Researcher: The target is UPF0282 protein Pars_1056 from Pyrobaculum arsenaticum.

Target sequence: MEILPVGEESLGVRSMCLYVETRDVRILFDAGVSLAPRRFGLPPHPRELERARSVRGEIVRLAQQADIITVSHYHRDHFTPWYPSVYMATDGETYKKVYGGKKVLMKSPADLNWSQRRRHYGLAKALQEAGAKAVYADGGEWRIGGTVIRASPPLWHGPAGSKTGRVIAFAVSDGEERLVFVPDVEGPVEPEPVAFLEEVKPTVVVVGGPPTYLGWELERALQRLTEIIDIGPHTLVLAHHLLRDLAWREKIEAVLQRAEKRGVRVATYAGLLGRKDELLEAMRRDLYAAEPAAAQPAEEGIDEGD

Starting nanobody: QVQLVESGGALVQPGGSLRLSCAASGFTFSEYAMRWYRQAPGKEREWVAGISSGGSYTSYEDSVKGRFTISRDDARNTVYLQMNSLKPEDTAVYYCAAYTYDSSGSTYDYWGQGTQVTVSS

Folding the sequences together gives this model.
């Protein structure tokens, strides 16, 4: 199994895009990238815009090699939109290059809030226009040669009842490695994501970590991360929300110490690539303070969201 | 009272080197990004180089990349500009500035009085 990180906050953008290749199948998880329209009262810095364009180029390149593309949920950083966007680095043709002729495993529209239902409707039409073969994946299983792909039932995006809604996770087994992609569970905080992981018994876990930058209590998330470490994967990838905070390592130090004692490697996407973390959104004030930026094109409100 | 005091400006031949210093007092230096600007006679003040608080990010105007290096010493409350391979077009008054953004995106800035750099044979 080959694992290629594509986009994440440690790579300078909002994303969890991951490319996984087995002997039987090539999978691009959540082909999305975005930038926060405002952080610290500031729009994206030119360095963030440049990085989003670079990551989008890589997403397009790998999507053309992929057999299967996932949509875990209907947030802007987890899919490619059908419309032009500066902050998502798209034009009106990008979605065809990403989804054209592909099998798409996507979360069903059940239990979506109004904004997510709108995005689902728009994406479903765009997939049809691109000639993609979309399938609602919730709780499903697919066998492709020696590779098994499983989708979880809907899991909470953070605490149960959260307005952010629900996501699906994906497990991929090639007989040697078992990778689980668990996006946007914000830790997790609820027990159901851990129960899914315990059932799969993964060798690699890729999880959307807690949003440490919001200053919220982390007790439940730290407990869940400890439980994930105790399952015994050889690698735990802590991704996404926690990487919007320059102080994230300090806030989860106990989890990192337990991982070390248990022989579990903890990494970011940048760490998997042998690179330093480049937390550009978390550094936005520092970028603007050091380098004056020319006026940037403001993105219209059509792209505002999660 | 906030003060930024530049020093090290001099007359130098083309191809020469200078090191500018800017000593800061009256504010928490480590919380501020530091910038160098320059103003040639009859021209607008232009940004030359910047360094983030903590020093992890540096950036340069295109015409000085590879020739100038910005650095900071937070223990001495000082920012530096090492200028190598100087050209006549680098002749200007060089200003040190301190910048920060608060949590609401409001800016706070302080400026030095400048130091003259002249590059001429």
């Amino acid at each position: 199994m080959e694992i290629l990180p594509v986009g994440e906050e440690s790579l300078g953008v909002r994303s969890m895009c991951l490319y996984v290749e087995t002997r039987d199948v090539r999978i691009l998880f959540d082909a999305g990238v975005s930038l926060a329209p405002r952080r610290f009262g500031l729009p994206p810095h030119p360095r963030e815009l440049e990085r989003a364009r670079s990551v989008r180029g890589e997403i397009v390149r790998l999507a053309q090699q992929a057999d299967i593309i996932t949509v875990s949920h209907y947030h802007r950083d987890h899919f490619t939109p059908w419309y032009p966007s500066v902050y998502m680095a798209t034009d009106g043709e990008t979605y065809k290059k990403v989804y054209g002729g592909k099998k798409v495993l996507m979360k069903s529209p059940a239990d979506l809030n109004w904004s997510q239902r709108r995005r689902h409707y728009g994406l479903a039409k765009a997939l049809q226009e691109a000639g993609a073969k979309a399938v609602y994946a919730d709780g499903g299983e697919w066998r492709i040669g020696g590779t098994v792909i499983r989708a979880s039932p809907p899991l909470w995006h953070g605490p149960a009842g959260s307005k952010t809604g629900r996501v699906i996770a994906f497990a991929v087994s090639d007989g040697e490695e078992r990778l689980v992609f668990v996006p946007d569970v914000e830790g997790p905080v609820e027990p159901e994501p851990v129960a899914f992981l315990e059932e799969v018994k993964p060798t690699v876990v890729v999880v959307g970590g807690p949003p440490t930058y919001l200053g919220w209590e982390l007790e439940r998330a730290l407990q869940r991360l400890t439980e994930i470490i105790d399952i015994g994967p050889h690698t735990l990838v802590l991704a996404h929300h926690l990487l919007r905070d320059l102080a994230w390592r300090e806030k989860i130090e106990a989890v990192l110490q337990r991982a070390e004692k248990r022989g579990v490697r903890v990494a970011t996407y940048a760490g998997l690539l042998g690179r330093k973390d480049e937390l550009l959104e978390a550094m936005r004030r520092d970028l603007y303070a050091a380098e004056p930026a020319a006026a940037q094109p403001a993105e219209e409100g059509i792209d505002e969201g999660d | 009272q906030v003060q930024l005091v530049e020093s090290g400006g001099a007359l130098v031949q083309p191809g020469g080197s200078l090191r500018l210093s800017c000593a800061a007092s009256g504010f928490t230096f480590s919380e501020y990004a530091m910038r160098w600007y320059r103003q040639a006679p009859g021209k607008e003040r232009e940004w030359v180089a910047g360094i983030s608080s903590g020093g992890s990010y540096t950036s340069y105007e295109d015409s000085v990349k590879g020739r100038f290096t910005i650095s900071r010493d937070d223990a001495r409350n000082t920012v530096y500009l090492q200028m190598n391979s100087l050209k006549p077009e680098d002749t200007a008054v060089y200003y040190c500035a301190a910048y920060t953004y608060d949590s609401s995106g409001s800016t706070y800035d302080y400026w030095g009085q400048g130091t003259q750099v002249t590059v001429s044979s």

Modeller: The structures and binding outcomes are all in silico predictions, not measurements.

Researcher: Numbering sequentially along each chain, what does Thr100→Glu + Ser104→Glu in the binder's CDR3 do?

Modeller: It underperforms the starting design in silico and is dropped. Thr100 has no stable contact and Ser104 only grazes target Phe40, yet with both glutamates the binder cannot be placed reliably. The added negative charge may disturb the loop, but those sparse contacts don't explain the result.

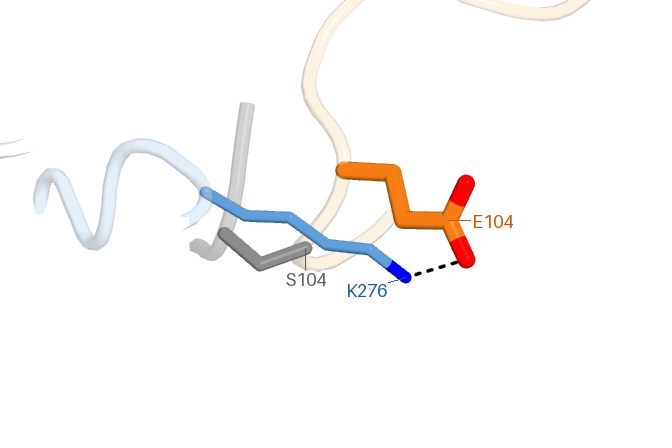
Ser104→Glu near target Lys276, with the old binder laid onto the new pose, the old side chain gray, the new one orange and target residues blue. Throughout, dashed lines are the polar contacts of just the one model drawn; a bond that most other predictions lack is treated as absent in the text.

Researcher: What about Tyr101→Trp in the same loop?

Modeller: That is predicted to be damaging, so the starting design stays. Tyr101 nestles against target Leu42, Arg285, Tyr288 and Ala289, whereas the tryptophan variant has no dependable binding mode. The larger ring may not fit there, which suggests that being aromatic is not enough.

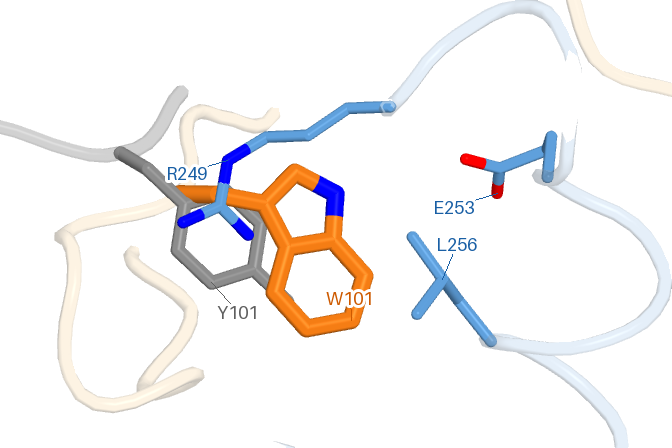
Tyr101→Trp with target Arg249, Glu253 and Leu256, the old binder overlaid on the new pose.

Researcher: And Ala33→Ser + Thr107→Tyr, in CDR1 and CDR3?

Modeller: This variant outperforms the start by a wide margin in silico and becomes the best design so far. Ser33 lies against target Ala289 and Ala290 just as alanine does, and neither residue at 107 makes lasting contact. Elsewhere, binder Gly105 gains a backbone-to-backbone hydrogen bond with target Phe40. Tyr107 might help by shaping CDR3, though neither mutation is tested alone.

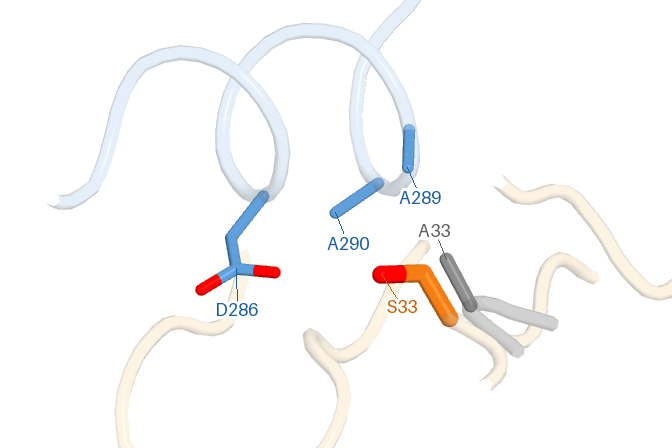
Ala33→Ser beside target Asp286, Ala289 and Ala290.

Researcher: How does Ser33→Ala + Gly54→Tyr + Thr100→Arg, spanning all three CDRs, fare?

Modeller: It is predicted to be tolerated, about level with the best design so far, and is not kept. Tyr54 reaches target Leu246 and Met283, where glycine has no regular partner, while binder positions 33 and 100 keep their contacts. Binder Ser53 gains a backbone hydrogen bond to target Asp286, and binder Tyr57 trades contact with target Met283 for Arg47. The extra contacts bring no clear net benefit.

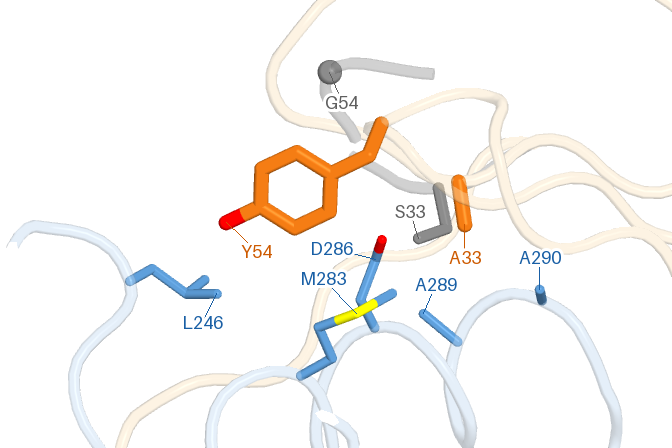
Ser33→Ala + Gly54→Tyr with target Leu246, Met283, Asp286, Ala289 and Ala290.

Researcher: What happens with Thr100→Tyr + Tyr101→Thr + Ser104→Tyr in CDR3?

Modeller: It underperforms severely in silico and is discarded. Beforehand, Thr100 only brushes target Ala289, and Ser104 skims target Phe40 and Gly41. Afterwards, the binder's placement is uncertain. Losing the well-packed Tyr101 ring is a plausible cause, since threonine cannot span the same surface, but the new tyrosines may contribute.

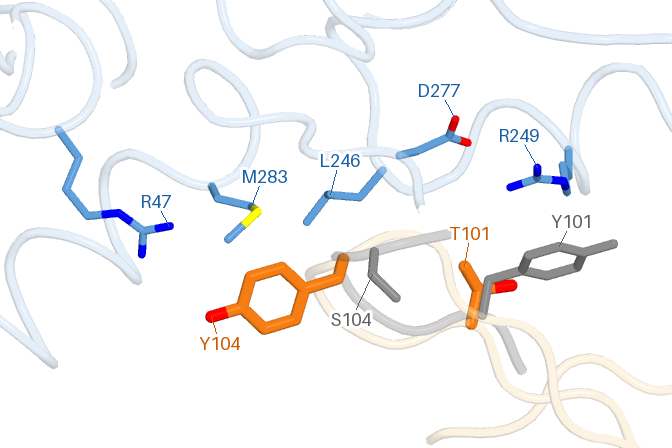
Tyr101→Thr + Ser104→Tyr with target Arg47, Leu246, Arg249, Asp277 and Met283, the old binder overlaid on the new pose.

Researcher: And Ser33→Ala + Ser56→Tyr + Thr100→Arg?

Modeller: The combination is predicted to be advantageous and becomes the best design so far. In CDR2, Ser56 hardly reaches target Met283, whereas Tyr56 rests against it and hydrogen-bonds to target Asp286. A ring with a hydroxyl suits that pairing of methionine and acid. Ala33 keeps the same neighbours, and Arg100 has no persistent contact. The other two mutations also accompany Gly54→Tyr earlier, so tyrosine appears more useful at 56 than at 54.

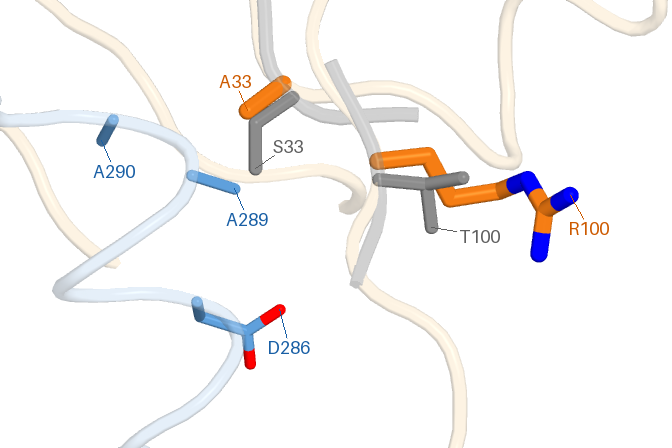
Ser33→Ala + Thr100→Arg with target Asp286, Ala289 and Ala290.

Researcher: What does Tyr56→Arg + Arg100→Tyr do?

Modeller: It is predicted to be highly damaging, and neither mutation is carried forward. The tyrosine that meets target Met283 and Asp286 is gone, and no reliable arrangement emerges. Because Arg100 has no firm contact to lose, suspicion falls on Arg56, but the two changes are not separated.

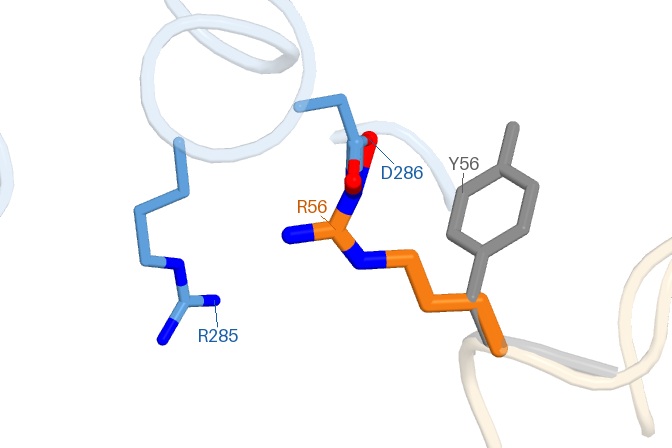
Tyr56→Arg with target Arg285 and Asp286, the old binder overlaid on the new pose.

Researcher: How about Arg35→Lys + Tyr101→Gln + Ser103→Tyr, in CDR1 and CDR3?

Modeller: This one greatly underperforms in silico and is set aside. Binder Arg35 hydrogen-bonds to the backbone of target Tyr288 and Ala289 and lies along Ala290 and Pro292, while binder Ser103 lightly touches target Phe40, Gly41 and Arg285. The variant has no trustworthy placement. Lysine keeps the charge but lacks arginine's broad hydrogen-bonding head, and glutamine lacks the Tyr101 ring, so either loss could matter, as could the bulk at 103.

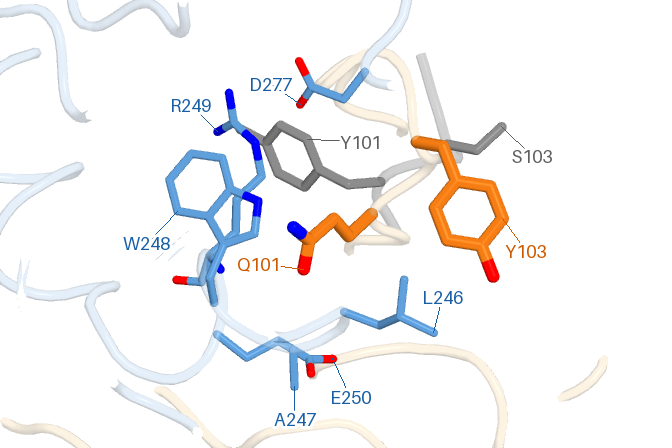
Tyr101→Gln + Ser103→Tyr with target Leu246, Trp248, Arg249, Glu250 and Asp277, the old binder overlaid on the new pose.

Researcher: And Arg35→Phe + Tyr101→Ile + Ser104→His?

Modeller: Heavy damage is predicted, so the best design so far stands. Phenylalanine cannot supply the side-chain hydrogen bonds of Arg35, isoleucine replaces a flat ring with a branched shape, and histidine enlarges a residue that only skirts target Phe40 and Gly41. The resulting complex is too uncertain to show new contacts, and no single mutation can be blamed.

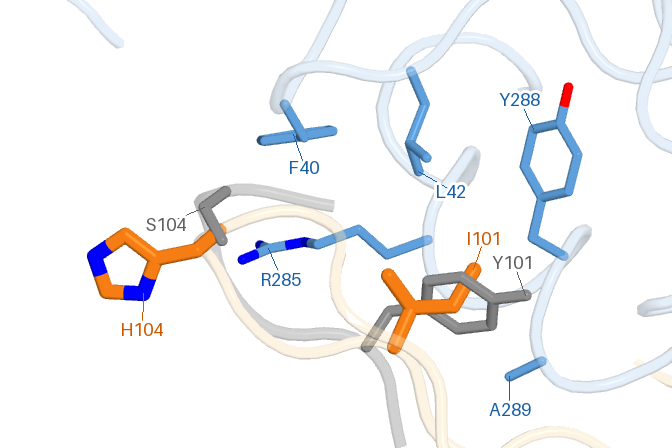
Tyr101→Ile + Ser104→His with target Phe40, Leu42, Arg285, Tyr288 and Ala289.

Researcher: What comes of Ser53→Arg + Tyr56→Ser + Arg100→Tyr + Ser103→Glu, in CDR2 and CDR3?

Modeller: It outperforms the best design so far in silico, and all four mutations are kept. Where Ser53 only grazes target Asp286, Arg53 forms a salt bridge with it, despite approaching the positive target Arg285. Ser56 gives up the tyrosine's hydrogen bond and most of its contact with target Met283. Tyr100 now brushes target Arg285, and Glu103 retains serine's light contacts, perhaps offsetting the nearby positive charge. Binder Tyr101 gains a backbone hydrogen bond to target Arg285, while binder Ser52 loses its packing against target Asp286.

The salt bridge is a plausible source of the gain, though it is not isolated. Tyr100 also appears in two heavily underperforming variants, so it is unlikely to explain those losses alone.

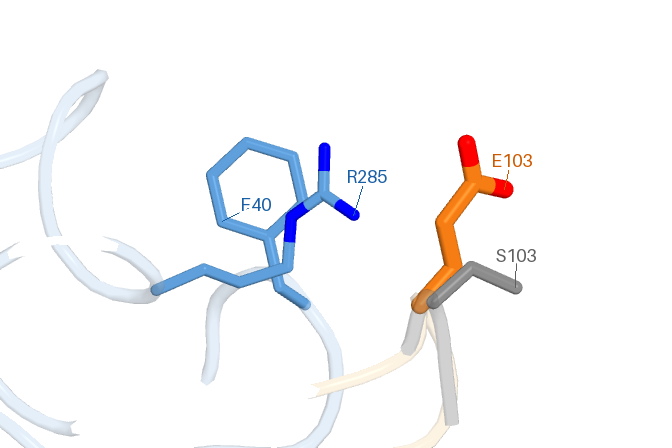
Ser103→Glu beside target Phe40 and Arg285.

Researcher: What about Tyr99→Trp in CDR3?

Modeller: It is predicted to be tolerated, with no clear gain, so Tyr99 stays. Either ring sits against target Ala289. Binder Tyr101 loses its backbone hydrogen bond to target Arg285, while framework Lys65 is no longer near the like-charged target Arg47, and these effects may offset each other.

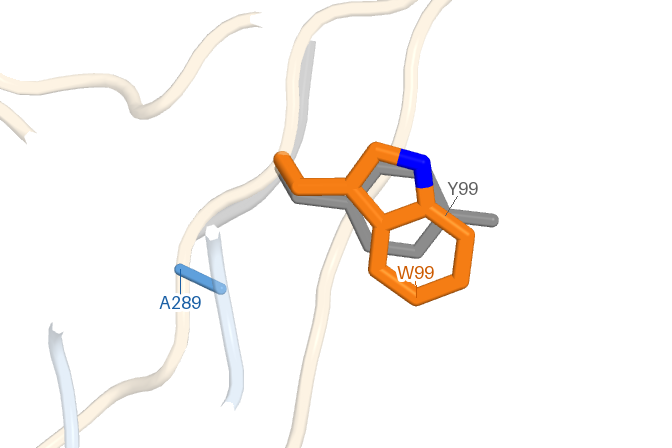
Tyr99→Trp beside target Ala289.

Researcher: And Tyr100→Trp + Ser106→Thr + Tyr108→Phe, also in CDR3?

Modeller: That variant underperforms in silico and is not adopted. Position 100 shifts its faint contact from target Arg285 to Ala289, and 106 and 108 have no consistent partner before or after. The Tyr101 backbone bond and the Lys65 charge proximity both disappear, but they also do so harmlessly with Tyr99→Trp, so the contacts leave this decline unexplained.

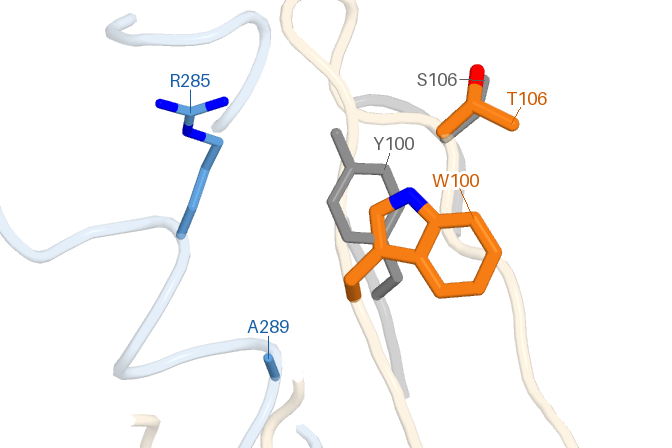
Tyr100→Trp + Ser106→Thr with target Arg285 and Ala289.

Researcher: How does Ala33→Gly + Lys65→Arg, in CDR1 and the framework, compare?

Modeller: It comes out about even in silico and is not retained. Without alanine's methyl group, Gly33 loses target Ala290 and scarcely meets Ala289. Arg65 still puts a positive charge near target Arg47. Binder Ser52 regains contact with target Asp286, while binder Tyr101 loses its backbone bond.

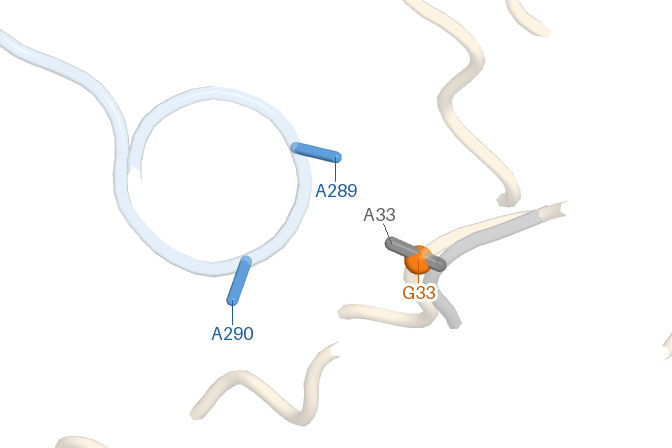
Ala33→Gly beside target Ala289 and Ala290.

Researcher: And Ala33→Gly + Ser56→Thr, in CDR1 and CDR2?

Modeller: The pair is predicted to be tolerated without improving matters, so nothing is carried forward. Gly33 again makes less contact, and Thr56, like serine, just reaches target Met283. The shifts at binder Ser52 and Tyr101 recur, and target Arg47 loses both its hydrogen bond from binder Tyr57 and its closeness to binder Lys65. Neither lost hydrogen bond seems essential here.

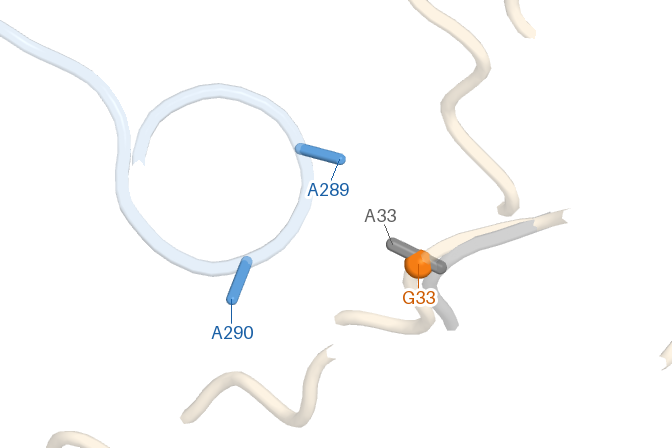
Ala33→Gly with target Ala289 and Ala290.

Researcher: Which design is best overall?

Modeller: The one carrying Ser53→Arg + Thr100→Tyr + Ser103→Glu + Thr107→Tyr relative to the start. It far outperforms the starting nanobody in silico, and its interface is predicted with confidence.

Final sequence: QVQLVESGGALVQPGGSLRLSCAASGFTFSEYAMRWYRQAPGKEREWVAGISRGGSYTSYEDSVKGRFTISRDDARNTVYLQMNSLKPEDTAVYYCAAYYYDESGSYYDYWGQGTQVTVSS

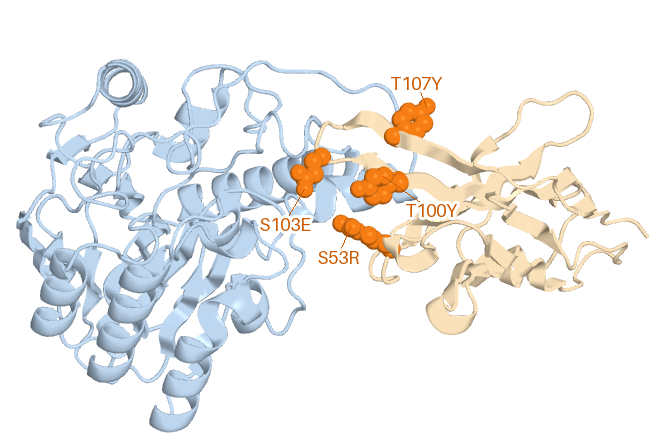
The whole final complex, with the target pale blue, the binder pale orange and side chains that differ from the start as orange spheres.

Researcher: What does this target want from a binder?

Modeller: The predictions favor a grip on the target's stretch from Arg285 to Pro292, a helix end and the loop after it. On the binder, that means tyrosine at 101 to fit against target Leu42, Arg285, Tyr288 and Ala289, and arginine at 35 to hydrogen-bond to the target backbone. Binder Trp47, Tyr57 and Ser59 gather around target Glu291, and binder Gly105 pairs with the backbone of target Phe40, though none of these four is varied.

They also favor a CDR2 side chain that engages target Asp286: Tyr56 and Arg53 each do so in an improved variant, always alongside other mutations. Small residues suit binder position 33, and either tyrosine or tryptophan suits 99. Tyr107 is worth keeping because it arrives with the large gain, although any role seems indirect.

The main thing to avoid is replacing Tyr101, since every variant that does so underperforms in silico. Replacing Arg35 or Ser104, or putting arginine at 56, also looks risky, but that evidence comes only from combined mutations.